A nanobody against the small subunit of exodeoxyribonuclease 7

The starting design was a nanobody with no reliably predicted position on its target, the exodeoxyribonuclease 7 small subunit from a Gammaproteobacteria bacterium. All structures and effects described here came from a structural model and remain plausible but untested predictions.

Target sequence: MTSKKSVDLEKTLSDLEQIVEDLEDGQLSLEDAMKRFEEGVKLTRICQKTLKEAEQKVEILMKNSDDTVPFGTDEESEK

Starting nanobody: QVQLVESGGGLVQAGGSLRLSCAASGITSRILAMGWYRQAPGKERELVAGINVHGGTTYYADSVKGRFTISRDNAKNTVYLQMNSLKPEDTAVYYCAAAVLVEEVRRYWGQGTQVTVSS

Residues are numbered sequentially along each chain, without an antibody numbering scheme, and every substitution was made in the binder.

The first candidate combined R30→V in CDR1 with H54→L in CDR2 and was predicted to impair binding. Both substitutions traded polar side chains for aliphatic ones, but neither design had a dependable placement from which to read contacts.

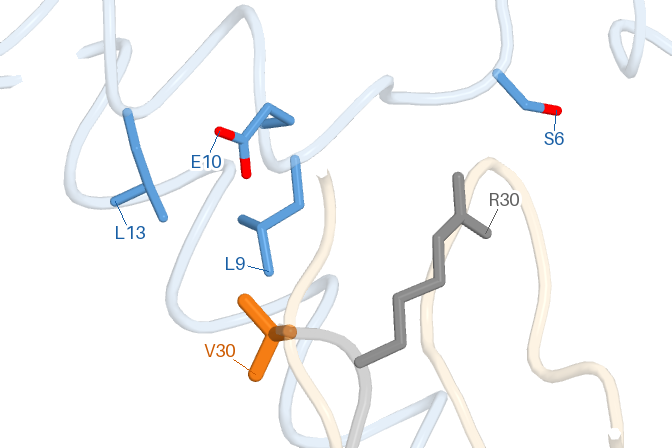
R30→V beside target S6, L9, E10 and L13, with the old side chain gray, the new one orange and target residues blue. These views use one predicted model apiece and draw its polar contacts as dashes; only those that persist from model to model count as bonds in the text.

L101→Y and R107→K, both in CDR3, were also predicted to impair binding relative to the start. Lysine kept arginine's charge while offering fewer hydrogen-bond donors, and tyrosine added bulk. With the pose unsettled, neither change could be singled out.

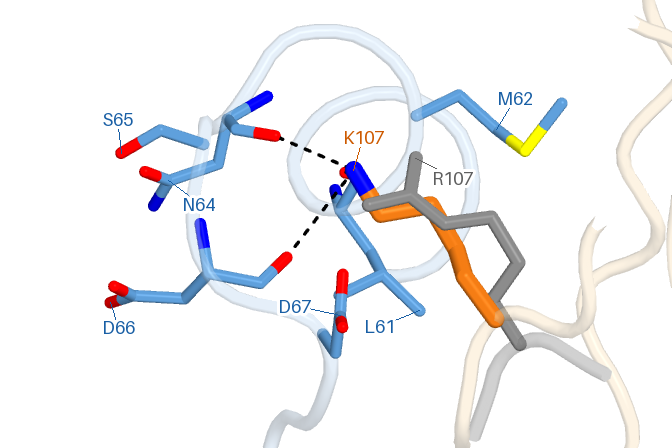
R107→K with target L61, M62 and N64 through D67.

Placing aromatic rings in CDR3 through E103→Y and V105→F impaired predicted binding. The loop lost a negative charge and gained nonpolar surface without finding a definite site.

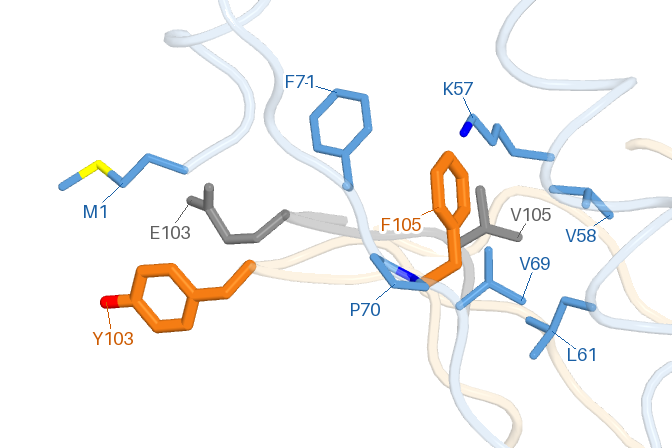
V105→F and E103→Y with target residues including K57, L61, V69 and F71.

Another aromatic pair in CDR3, L101→F and R106→Y, was likewise expected to impair binding. The placement stayed uncertain, so no contact explained the result.

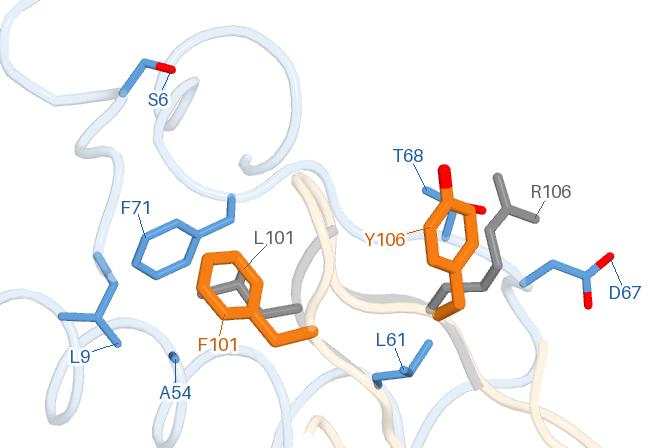
R106→Y and L101→F with target residues including L9, D67, T68 and F71.

The next candidate carried V102→E, E104→S and R107→N, and its computed binding was impaired. It moved an acidic side chain along CDR3 and removed a basic one, again without a clear docking arrangement.

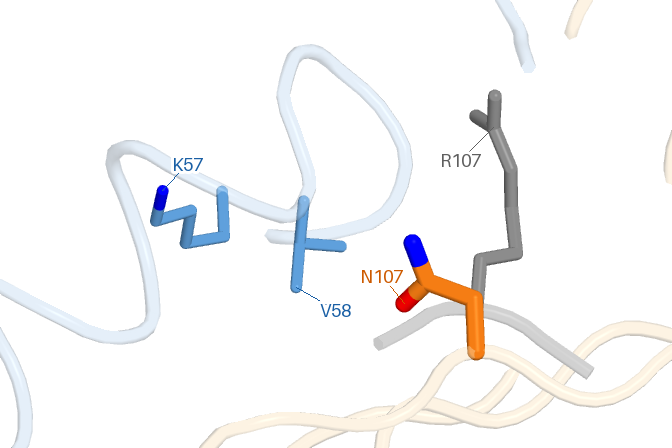
R107→N with target K57 and V58, the old binder laid onto the new pose.

H54→F in CDR2 together with L101→Y in CDR3 was predicted to impair binding. Larger rings can cover more surface, but here they produced no trustworthy interface.

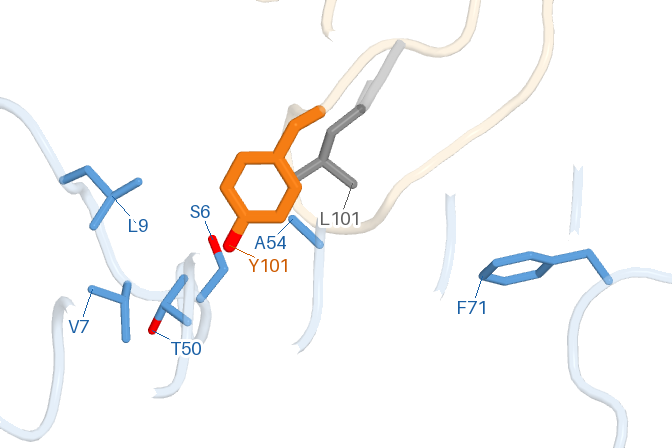
L101→Y with target residues including S6, L9, A54 and F71.

Made alone, R107→L impaired predicted binding. This suggested that arginine's charge or hydrogen bonding was useful at this CDR3 position, although the uncertain pose identified no partner for it.

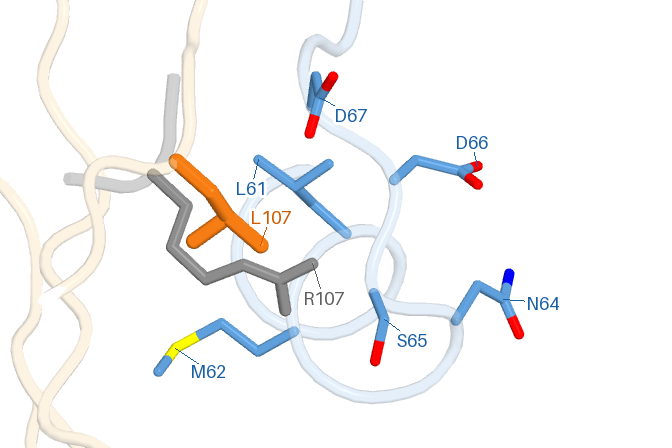
R107→L with target L61, M62 and N64 through D67.

Combining H54→F in CDR2 with L101→D and E103→Y in CDR3 left predicted binding about unchanged. The substitutions may have been individually neutral or may have offset one another, and there were no reliable contacts to decide the matter.

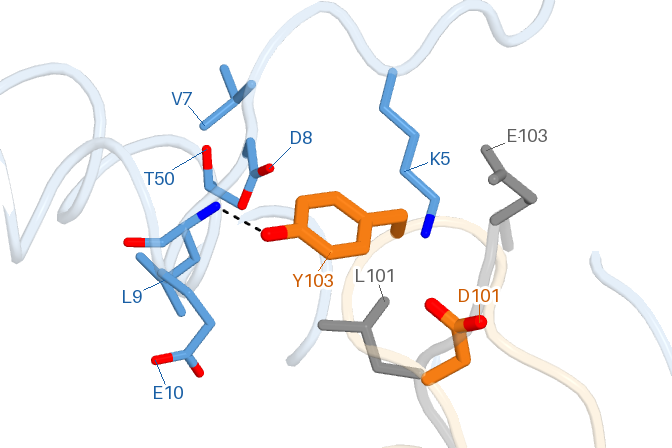
E103→Y and L101→D with target residues including K5, L9 and E10, the old binder laid onto the new pose.

A33→V in CDR1 and L101→E in CDR3 were together expected to impair binding. One enlarged a small side chain and the other put a charge in place of a hydrocarbon, while the binder's position remained unresolved.

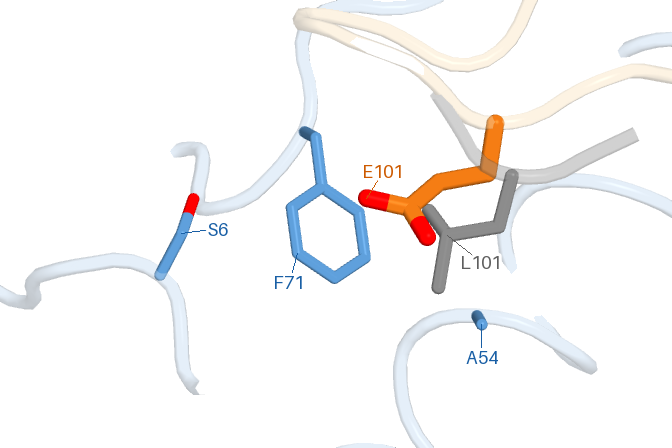
L101→E with target S6, A54 and F71.

L32→M in CDR1 made no appreciable difference to predicted binding. Methionine resembles leucine in size and nonpolar character, which was consistent with a neutral exchange. The starting nanobody, still without a settled pose, remained the best design so far.

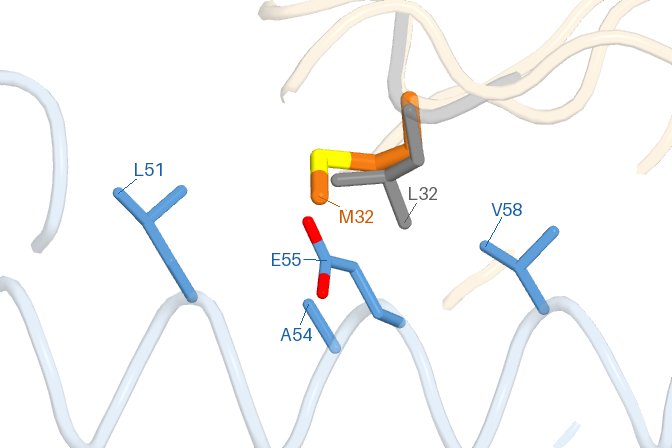
L32→M with target L51, A54, E55 and V58.

R30→K in CDR1 and N52→F in CDR2 were predicted to improve binding, and the nanobody now took up a definite position. Binder K30 lay against target E10 and formed a salt bridge with it, while binder F52 rested on target E55 and V58. A phenyl ring can cover a valine and the hydrocarbon stem of a glutamate more fully than a small, polar asparagine can. The gain could not be divided between the substitutions, and both were carried forward.

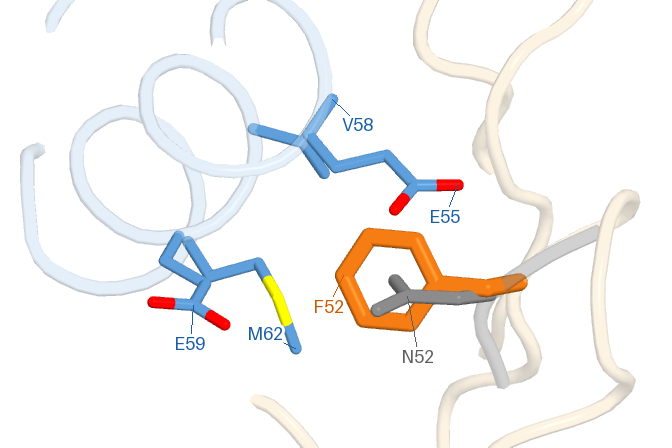
N52→F with target E55, V58, E59 and M62.

Added to that design, A99→Y in CDR3 further improved predicted binding. Alanine had reached only target V58, whereas tyrosine extended across V58, L61 and M62, nonpolar neighbors on one face of a helix. Fuller coverage of this patch probably outweighed the loss of binder K30's packing against target E10. This candidate became the best design so far.

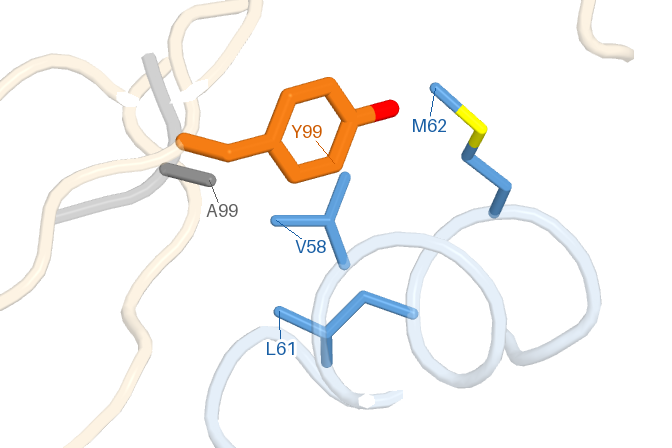
A99→Y with target V58, L61 and M62.

With E103→G in CDR3, computed binding stayed essentially level. Glutamate had only grazed target F71, and glycine did the same, so the side chain appeared to contribute little. The substitution was not kept.

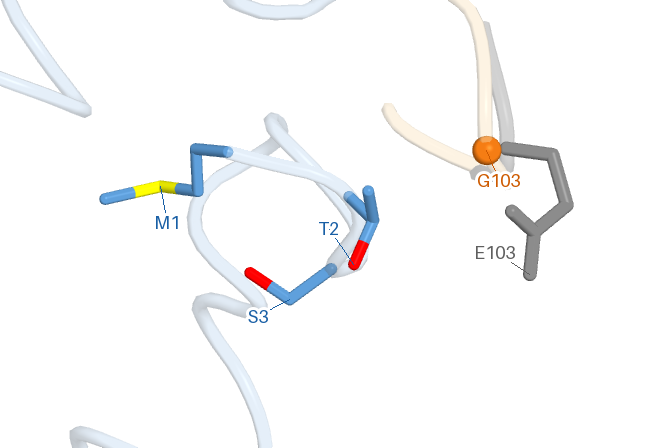
E103→G with target M1, T2 and S3.

H54→Y in CDR2, with V102→G and E104→Y in CDR3, was predicted to improve binding greatly. Binder H54 had met only target L51. Tyrosine kept that contact, reached target L13 and E17, and made a hydrogen bond to E17, as suited a ring tipped with a hydroxyl. Binder Y104 spread along target T68, V69 and P70, a strand where glutamate had touched only T68. Binder G102 merely brushed target S6 and F71, though valine had made no lasting contact, and any benefit may have come from freeing the loop's backbone. Elsewhere, binder K30 regained its packing on target E10, added L13 and hydrogen-bonded to S14. No single substitution could be credited, and all three passed into the best design so far.

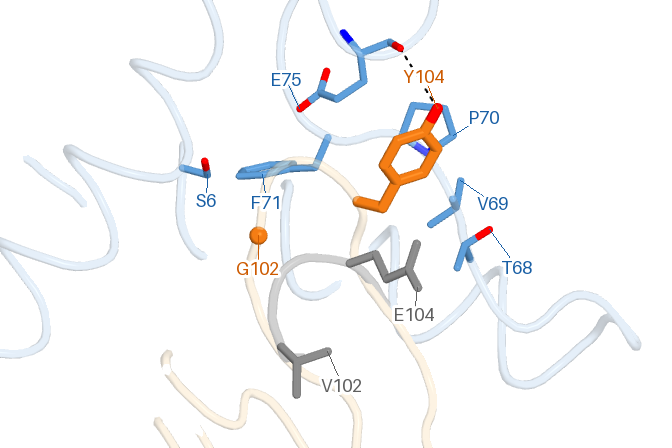
E104→Y and V102→G with target residues including S6, T68, V69, P70 and F71.

A candidate bearing F52→D and Y54→I in CDR2 and L101→D in CDR3 was predicted to impair binding severely, and it lost its defined pose. Binder F52 had covered target E55, V58 and M62, and binder L101 had lain against target L9, E10 and F71. Aspartate would bring a negative charge to each of these partly nonpolar sites, next to a glutamate, while isoleucine could not replace tyrosine's hydrogen bond to target E17. Any of these mismatches might have contributed, and the candidate was dropped.

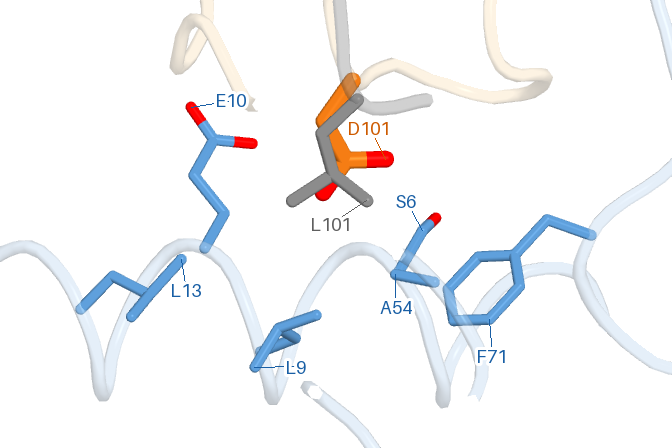
L101→D with target residues including L9, E10 and F71, the variant laid onto the earlier design's pose.

G50→S in CDR2 had little effect on predicted binding. Serine touched target M62, where glycine had made no persistent contact, but a small polar group presumably gained little against methionine. Glycine was retained.

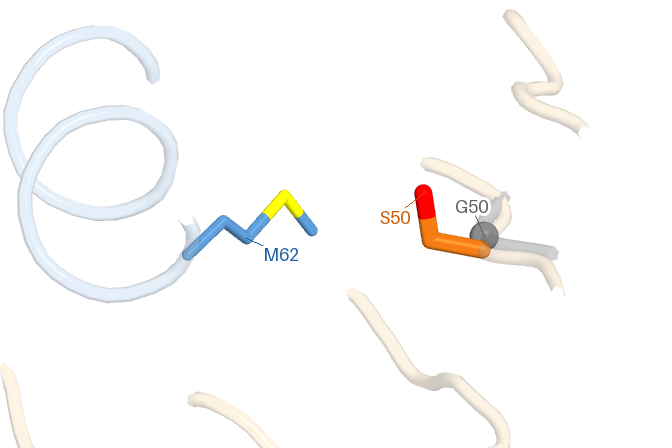
G50→S with target M62.

Y99→L in CDR3 impaired computed binding. Leucine still met target V58 and L61 but fell short of M62. The surroundings also shifted: binder Y37 gained a hydrogen bond to the backbone of target M62, binder V105 exchanged its packing on target K57 for V69, and binder L32 lost target A54. Since both alanine and leucine fared worse than tyrosine, the site seemed to reward reach across the whole patch more than hydrophobicity alone. Tyrosine stayed.

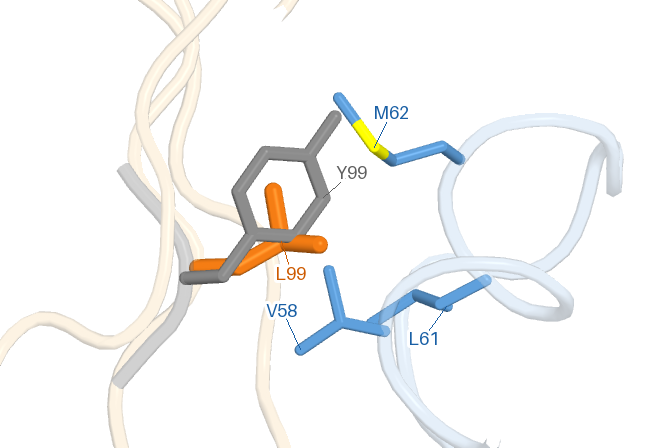
Y99→L with target V58, L61 and M62.

K30→R, which restored the original CDR1 residue, was predicted to impair binding. Lysine had lain along target E10, L13 and S14, with a hydrogen bond to S14 and a salt bridge to E17. Arginine still touched E10 and L13, but paired its charge with E10 and gave up S14 and E17. Binder Y54 also lost its contact with target L13 and its hydrogen bond to E17, and binder L101 lost target E10. Because the charge was unchanged, the likely cause was the broader guanidinium group fitting less well among these neighbors. Lysine was kept.

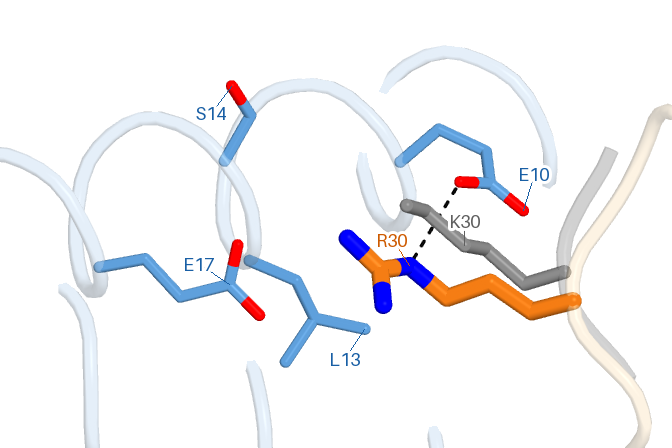
K30→R with target E10, L13, S14 and E17.

The best design overall carried R30→K, N52→F, H54→Y, A99→Y, V102→G and E104→Y. Its predicted binding was far better than that of the start, and its interface was modelled with moderate confidence.

Final nanobody: QVQLVESGGGLVQAGGSLRLSCAASGITSKILAMGWYRQAPGKERELVAGIFVYGGTTYYADSVKGRFTISRDNAKNTVYLQMNSLKPEDTAVYYCAAYVLGEYVRRYWGQGTQVTVSS

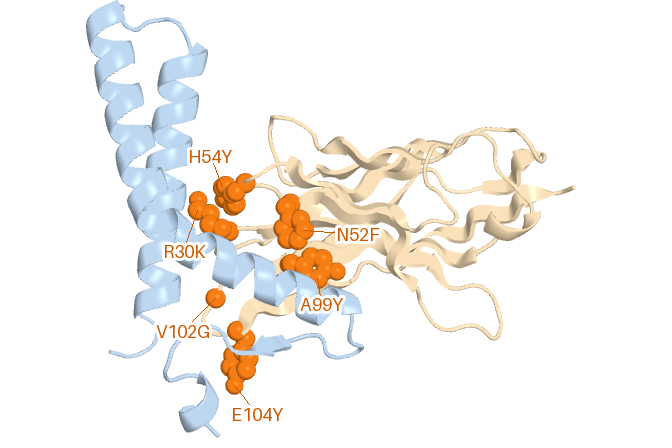
The final complex, with the target pale blue, the binder pale orange and side chains that differ from the start as orange spheres.

The predictions favored a binder that covered the target's nonpolar helical patch at V58, L61 and M62 with aromatic side chains at binder positions 52 and 99, supported by binder L32 and framework L47. Along the target helix bearing E10, L13, S14 and E17, they favored side chains with a nonpolar body and a polar tip: lysine at binder position 30 and, on the evidence of a combined change, tyrosine at 54. Binder S29 added a hydrogen bond to target E10, and binder L101 spanned target L9, E10 and F71.

The rest of CDR3 followed the target's loop and strand. Binder E103, V105 and R107 made backbone hydrogen bonds to target F71, V69 and D67, respectively, while the ring of binder Y104 lay over the strand. Binder R107 also formed a salt bridge with target D67 and hydrogen bonds to the backbone of target L61, N64 and D66, which may explain why every candidate that replaced it fared worse. The predictions argued against removing that arginine, shortening binder Y99 or exchanging binder K30 for arginine. Less directly, they disfavored acidic side chains at binder positions 52 and 101, where the target offered nonpolar surface beside negative charges of its own.